The binder covered a patch of a predicted Ni,Fe-hydrogenase maturation factor from Clostridium. This surface was built mostly from loops and combined exposed hydrophobic side chains with polar and acidic ones. All structures and outcomes described here came from computational prediction, and none was measured.

Target sequence: MKAKVIALGNILMEDDGIGIRILENIKEELTHNNVESISGETDVEYCISQVKDGDFIFIIDASYNGKVPGTITVASLQDYKCKKKYYTQHSYSFIDLIGVYYKSLTGFIIEIEAASISFKLGLSHNLQNKLKSISKDVLKNIFLRLNDRAWEEK

Starting 65-residue minibinder: MRLKIIINVKGENPTVEELEKALEQLSEQAPDLSKEEQLKVADLFLKEVKIRPGAGEIIIYIDVN

This is the structural model for those sequences.
């Protein structure tokens, strides 16, 4: 089993880039703890190529759920997949495709609520002001789950 | 509809300012796109920019719907 953190999003779309910006902030700490960091952006094929069945993964992405901007929501991959019940696949998303290709992949999705989405390079002032604290909280959440996983595997 | 974005890149990779000028073109040509459509367009634009290394004038066409 290997632990991996995958950031998704497009930095050309304002707060849609929040996952990428967070990964930039936590990458050195992840590396120090033997956690691989993957800047997946919007390249689903690249993300799939970086993951193996049995990996323990964290996905960092923006959310658009009308919550207070900067709100961090963590869900297991299993819980997230169970909430998507549509007749047709609406998008090429990394999560949908890994469910097709991998049977033993486990982990969590860490969503950061966006304040604003537009054709703009860089975060909104709202998320930019919160970025440092959000990055620290995301890192804490990752290490909490990694510690829990290591205990369970004993 | 088809969007046309022109980027004049001075180095091997676009600068922040060059990308911002390209994003202004997208905003001007596509004011009525939904947020979902804007995200899709931006994804296609990002992919095109990354596969065209080098200096010069780069013309990118993006088909919407």
């Amino acid at each position: 089993m290997k632990a991996k953190v995958i950031a998704l999003g497009n930095i050309l779309m304002e707060d849609d880039g929040i996952g990428i910006r967070i990964l930039e902030n936590i990458k050195e700490e992840l590396t120090h703890n033997n956690v691989e960091s993957i800047s997946g952006e919007t390249d689903v094929e690249y993300c799939i190529s970086q993951v193996k069945d049995g990996d323990f993964i964290f996905i960092i992405d923006a959310s658009y759920n009308g919550k207070v901007p900067g709100t961090i929501t963590v869900a297991s991959l299993q819980d997230y997949k169970c909430k998507k019940k549509y007749y047709t696949q609406h998008s090429y998303s990394f999560i949908d495709l890994i469910g097709v290709y991998y049977k033993s992949l486990t982990g969590f999705i860490i969503e950061i609520e966006a304040a604003s989405i537009s054709f703009k390079l860089g975060l909104s002032h709202n998320l930019q002001n919160k970025l440092k604290s959000i990055s620290k909280d995301v890192l804490k959440n990752i290490f909490l789950r990694l510690n829990d996983r290591a205990w369970e595997e004993k | 509809m088809r969007l046309k974005i022109i980027i004049n890149v001075k180095g091997e990779n676009p600068t922040v300012e060059e990308l911002e000028k390209a994003l202004e073109q997208l905003s001007e040509q596509a004011p009525d796109l939904s947020k979902e459509e804007q995200l899709k367009v931006a994804d296609l634009f990002l992919k095109e920019v990354k596969i065209r290394p080098g200096a010069g004038e780069i013309i990118i066409y993006i088909d919407v719907n």

The binder met the target with two helices. Helix 1 lay along target Phe119, Lys120 and Leu121, while helix 2 ran from target Ile117 past Met13, Leu12 and Asn10 to Glu41. Every swap below was made in the binder, and each variant was built from and compared with the best design so far.

The first variant combined A42G and V49L in helix 2. Ala42 had touched target Met13 and Phe119 and made a backbone hydrogen bond to target Asn10, whereas Val49 had no steady contact. Predicted affinity increased greatly, and both swaps were kept. Gly42 retained the hydrogen bond, Leu49 grazed target Leu12, and binder Leu39 reached target Tyr64, although binder Lys35 left target Ile117. Losing the methyl group may have let the helix settle more comfortably, but neither swap was tested alone.

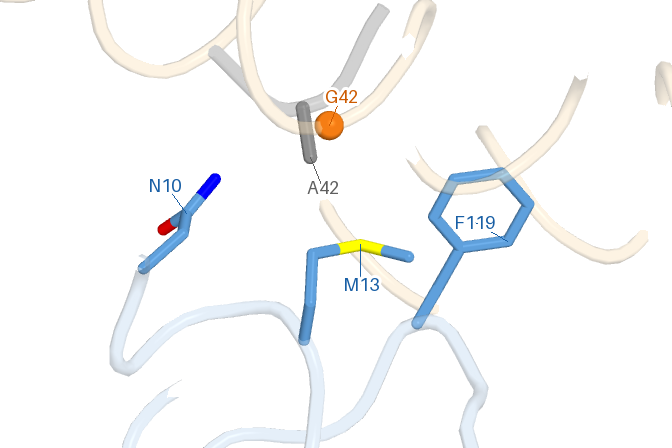
A42G beside target Asn10, Met13 and Phe119, with the old side chain in gray, the new in orange and target residues in blue. Here and below, any dashes link polar atoms that lie close in one sampled model; the text follows the consensus of the predictions, so the two can differ.

L39E was paired with the reversion G42A. Leu39 had rested against target Met13, Asp16, Tyr64 and Ile117, and Gly42 bonded to target Asn10. Predicted binding was much weaker. Ala42 recovered its earlier contacts, but Glu39 only brushed target Met13, Tyr87, Thr88 and Gln89. A carboxylate probably suited this largely hydrophobic site poorly, and the restored methyl may have added to the cost.

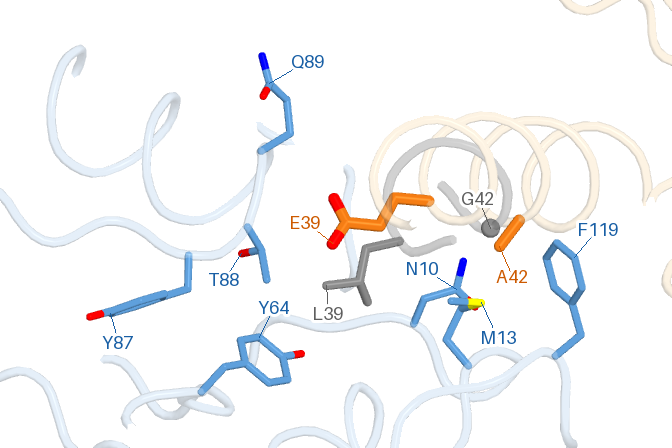
L39E and G42A among target residues including Asn10, Met13, Tyr64 and Phe119.

S27E and L46M altered a serine that skimmed target Phe119 and a leucine lying against target Asn10 and Leu12. Predicted affinity was essentially unchanged, and neither swap was adopted. Glu27 touched target Phe119 more fully, while Met46 kept the leucine's partners, as might be expected of a similarly sized hydrophobic residue.

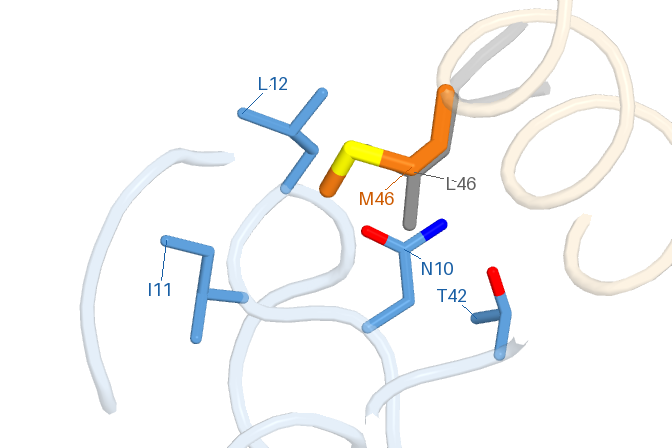
L46M with target Asn10, Ile11, Leu12 and Thr42.

In the variant carrying I7V and V16D, the original strand residue Ile7 had no lasting target contact, and Val16 in helix 1 touched target Leu121. The pair was favored by the calculation and carried forward. Val7 stayed off the interface, and the binder's new Asp16 still met target Leu121, now joined by binder Glu20. Binder Asp43 lost a hydrogen bond to target Asn10. These contacts did not explain the gain.

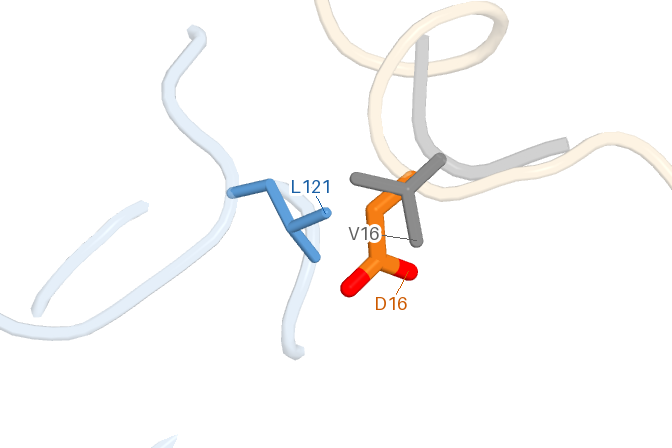
V16D next to target Leu121.

V41A and L46F changed the valine against target Phe119 and the leucine against target Asn10 and Leu12. The calculation showed no clear preference, so the best design so far stood. Ala41 still reached target Phe119, and Phe46 spread onto target Ile11, Glu41 and Thr42. Position 46 apparently had room for a ring, although any benefit could have been offset by the smaller residue at 41.

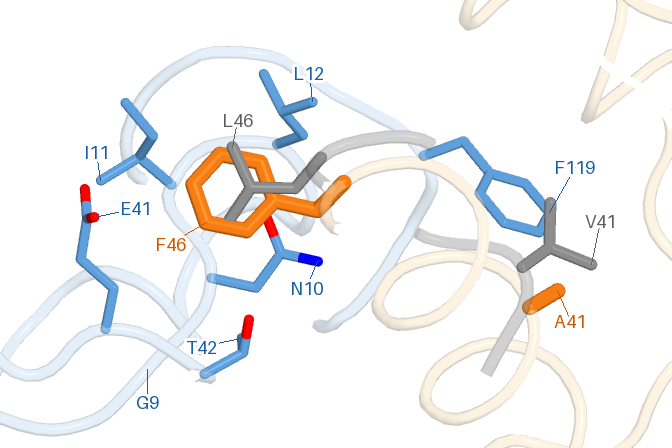
L46F and V41A with nearby target residues including Asn10, Leu12, Glu41 and Phe119.

L23A was combined with L39E. Leu23 in helix 1 had spanned target Leu12, Phe119, Lys120 and Leu121, while Leu39 contacted target Met13, Asp16 and Ile117. The swaps were predicted to weaken binding greatly. Ala23 reached only target Phe119, and Glu39 sat near the like charge of target Asp16. Lost hydrophobic burial and charge repulsion probably both contributed.

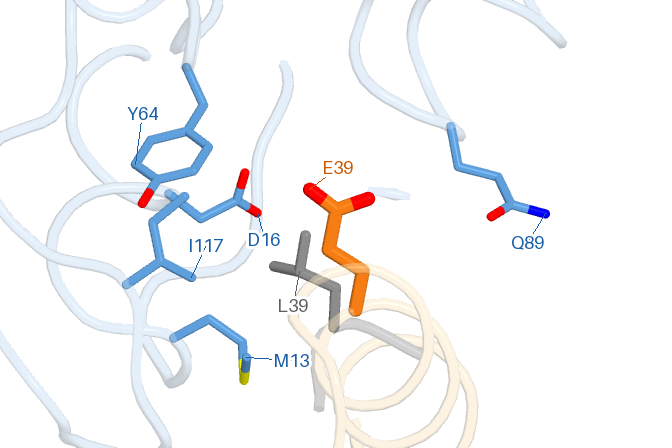
L39E amid target Met13, Asp16, Tyr64, Gln89 and Ile117.

E36Q and Q38E moved a negative charge along helix 2. Glu36 had lightly touched target Tyr87 and Gln89, and Gln38 lay against target Phe119. This variant was strongly disfavored by the calculation, which could not place it reliably on the target. A charge beside the aromatic ring may have been costly, but there were no dependable contacts to confirm this.

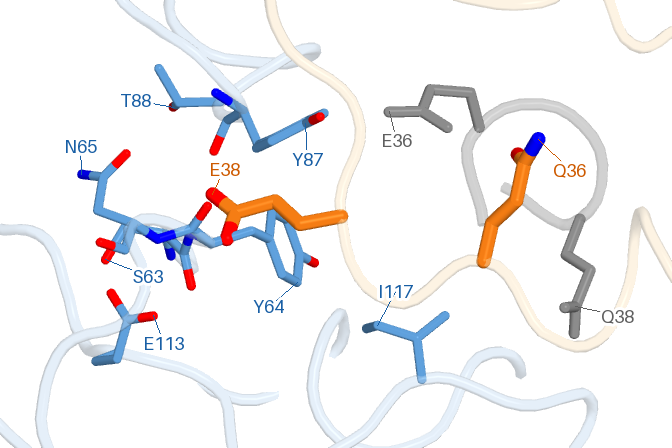
Q38E and E36Q laid onto the earlier design's pose, with target residues including Tyr64, Tyr87 and Ile117.

G42Y and D43S replaced the glycine bonded to target Asn10 and the aspartate resting on target Thr42. Predicted affinity decreased sharply, and no trustworthy binding arrangement emerged. A tyrosine ring was probably too bulky where the binder's backbone approached the target so closely.

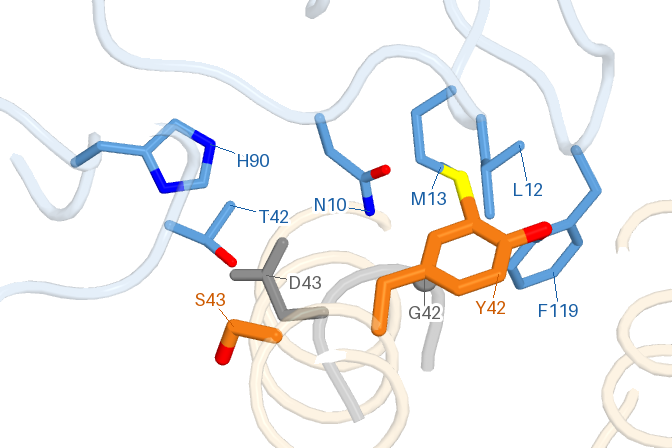
G42Y and D43S with target residues including Asn10, Met13, Thr42 and Phe119.

L23I and K35Y altered the leucine bridging target Leu12 and the Phe119 loop, and the lysine touching target Ile117. The combination was expected to reduce affinity. Both new residues kept the same partners, so the contacts gave no obvious cause. Isoleucine branches close to the backbone and may have fitted or supported the helix less well, though the tyrosine could equally have been responsible.

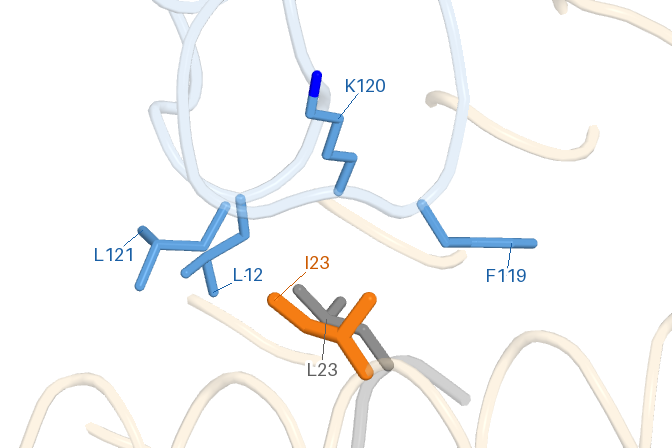
L23I against target Leu12, Phe119, Lys120 and Leu121.

S27M and F45I changed the serine at the edge of target Phe119 and the phenylalanine covering target Leu12. Predicted binding was far weaker. Met27 settled against target Phe119 and Ile45 still touched target Leu12, but binder Leu23 lost its contact with Leu12 as binder Leu19 moved in. Removing the ring may have disturbed how the helices fitted around this target leucine.

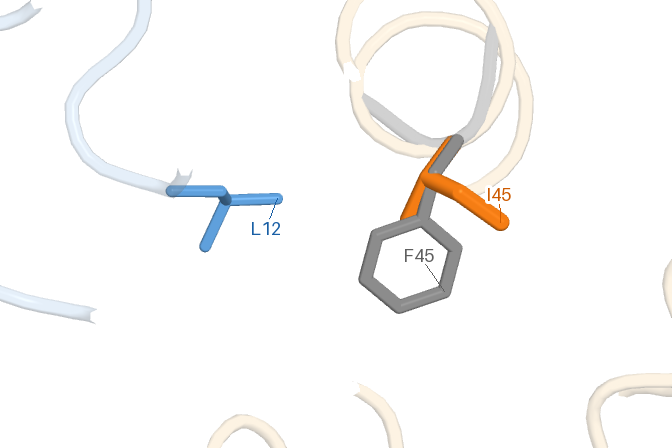
F45I beside target Leu12.

L23D and K50E introduced acids in place of the central leucine of helix 1 and a lysine that formed a salt bridge with target Glu41. The calculation disfavored this pair heavily. Asp23 hydrogen-bonded to the backbone of target Phe119 but lost target Leu12, Lys120 and Leu121, while Glu50 faced target Glu41 with the same charge. The new bond seemingly could not repay the lost packing and the repulsion.

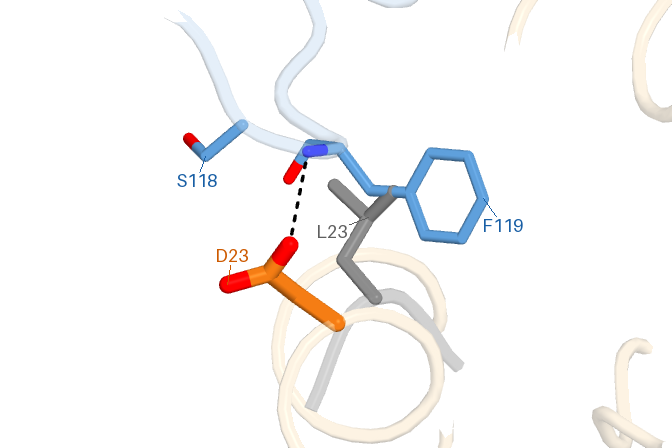
L23D with target Ser118 and Phe119, the old binder laid onto the new pose.

Q38Y and G42Q enlarged the glutamine against target Phe119 and the glycine beside target Asn10. They were expected to reduce affinity substantially, and the modelled placement became uncertain. Crowding at position 42 was again plausible, although the effect of Tyr38 could not be separated from it.

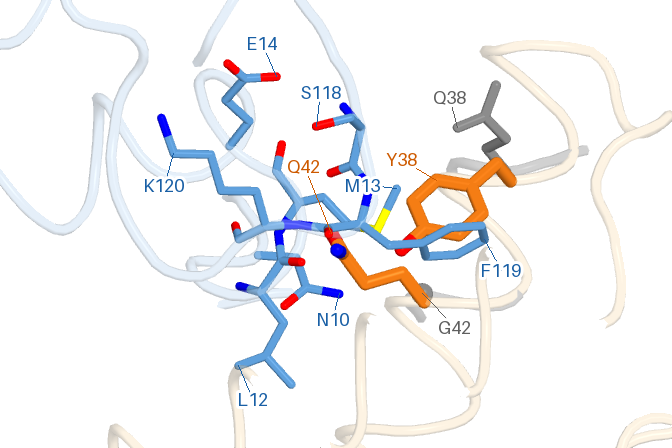
Q38Y and G42Q laid onto the earlier design's pose, with target residues including Asn10, Met13 and Phe119.

K21E in helix 1 and P31K in the following loop involved residues with no steady target contact. Together they were predicted to strengthen binding, and the variant became the best design so far. Neither new residue engaged the target. However, binder Ser27 and Ala30 closed onto target Phe119 and binder Lys35 hydrogen-bonded to the backbone of target Ile117, while binder Glu20 eased away from target Leu121. The effect was presumably indirect, perhaps because replacing the proline let the loop adjust.

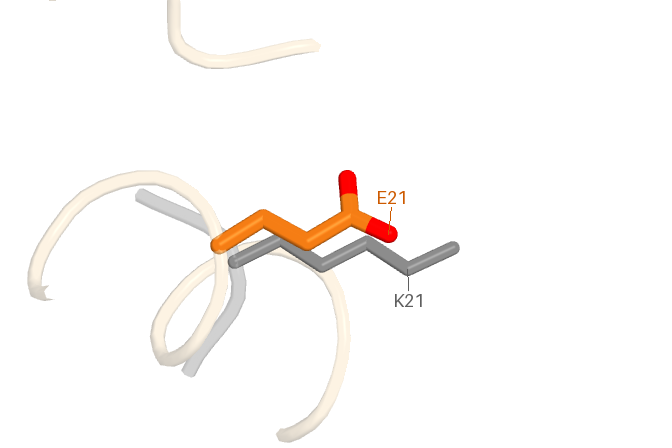
K21E, with no target residue close enough to be drawn.

L39M and V41F replaced the leucine against target Met13, Asp16, Tyr64 and Ile117 and the valine against target Phe119. Predicted affinity decreased. Met39 exchanged target Tyr64 for Tyr87 and Thr88, and Phe41 remained on target Phe119. Both positions stayed hydrophobic, which suggested a poorer match in shape.

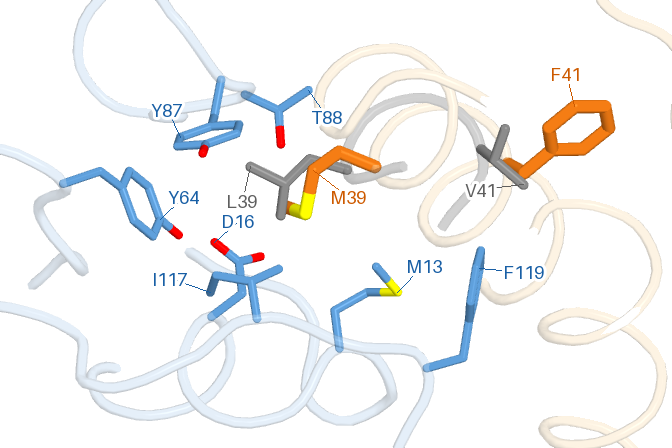
L39M and V41F with target residues including Met13, Tyr64, Tyr87 and Phe119.

G42Y was also tried with D43Y. Like the Gly42 backbone, binder Asp43 had hydrogen-bonded to target Asn10, and it lay against target Thr42 and near target Asp16. Predicted binding was much weaker, with no reliable model of the complex. Any relief of repulsion between the aspartates was probably outweighed by forcing adjacent rings into a tight space.

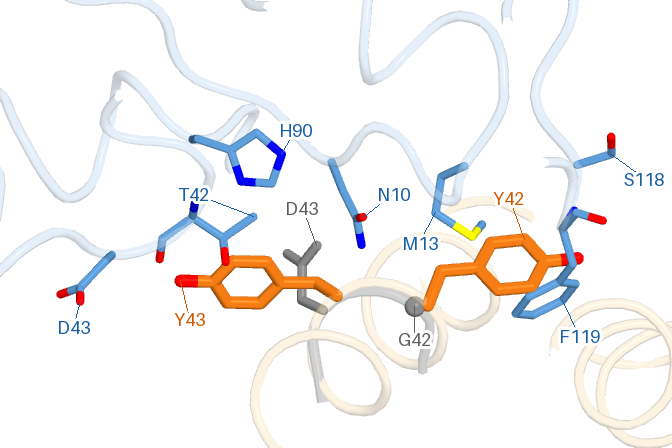
D43Y and G42Y laid onto the earlier design's pose, with target residues including Asn10, Met13, Thr42 and His90.

E20L and L26K, both in helix 1, changed a glutamate grazing target Leu121 and a leucine on target Phe119. A large decrease in predicted affinity followed. Leu20 made no closer contact than the glutamate had, Lys26 stayed against target Phe119, and binder Leu46 lost target Leu12. A charged lysine was likely a poor substitute for leucine against the ring.

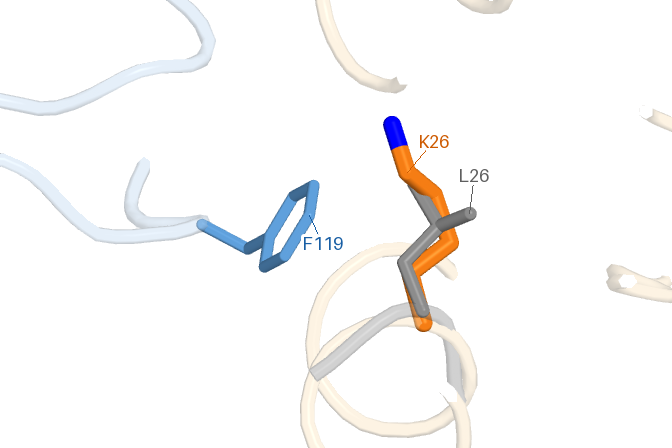
L26K next to target Phe119.

L23R and D43H replaced the leucine between target Leu12 and Leu121 and the aspartate bonded to target Asn10. The pair was predicted to weaken binding markedly. Arg23 hydrogen-bonded to the backbone of target Phe119 but lost both target leucines, and His43 bonded to target Thr42 instead of Asn10. As with Asp23, a polar bond appeared not to make up for hydrophobic contact.

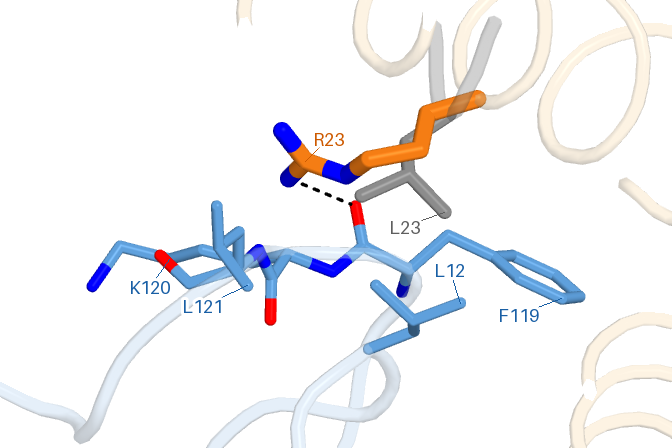
L23R with target Leu12, Phe119, Lys120 and Leu121.

E20R and E36P altered a glutamate on the fringe of target Leu121 and another that by then had no steady contact. The calculation strongly disfavored the variant and left its position on the target unresolved. Proline lacks the amide hydrogen used in helical bonding and may have distorted helix 2, though the charge reversal could also have mattered.

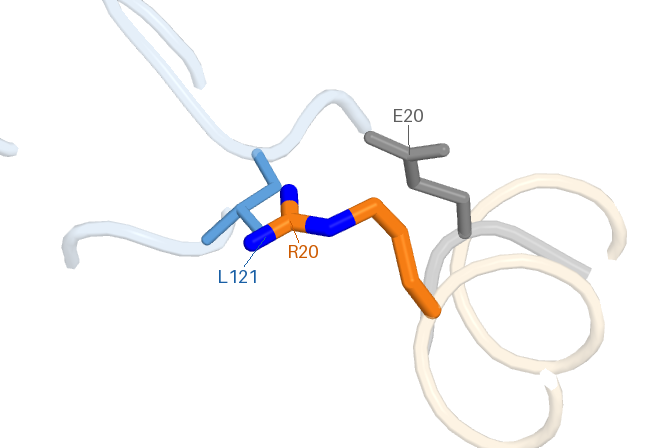
E20R laid onto the earlier design's pose, near target Leu121.

L23G and G42H removed the side chain spanning target Leu12 and the Phe119 loop and added one beside target Asn10. Predicted affinity dropped steeply, and no credible docked arrangement was found. The variant probably left a cavity at one site while overfilling the other.

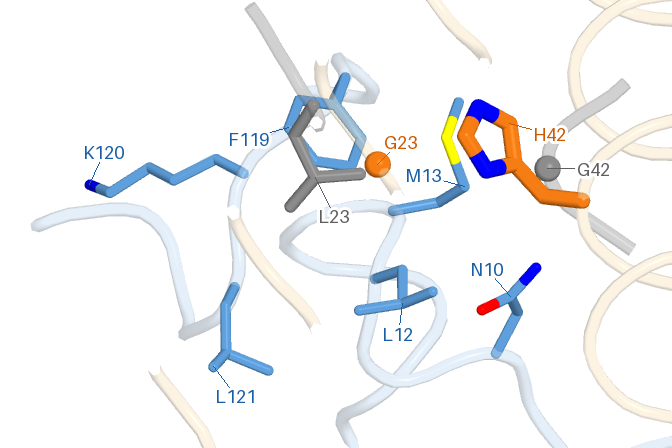
G42H and L23G with target residues including Asn10, Leu12, Met13 and Phe119.

The best design overall carried I7V, V16D, K21E, P31K, A42G and V49L. Its interface was modelled with confidence, and its predicted binding was much stronger than that of the starting design.

Final sequence: MRLKIIVNVKGENPTDEELEEALEQLSEQAKDLSKEEQLKVGDLFLKELKIRPGAGEIIIYIDVN

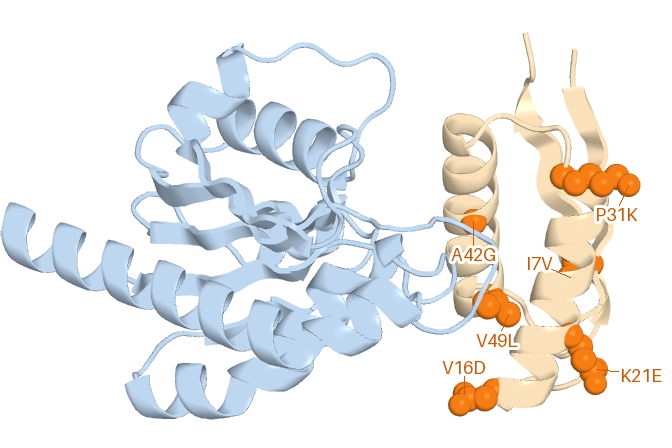
The whole final complex, with the target in pale blue, the binder in pale orange and side chains differing from the start as orange spheres.

Because swaps came in pairs, individual preferences remained inferences. The predictions favored hydrophobic cover for target Leu12, Met13, Ile117, Phe119 and Leu121, supplied chiefly by binder Leu23, Leu26, Leu39 and Phe45. They favored glycine at binder position 42, with its backbone bonded to target Asn10, and retained binder Gln38 against target Phe119, Asp43 beside target Asn10 and Lys50 opposite target Glu41. Binder position 46 appeared to tolerate leucine, methionine or phenylalanine. On these predictions, the changes to avoid were bulk at binder position 42, small or charged residues at 23, lysine at 26, isoleucine at 45, proline at 36, and acids at 39 or 50 facing the target's own carboxylates.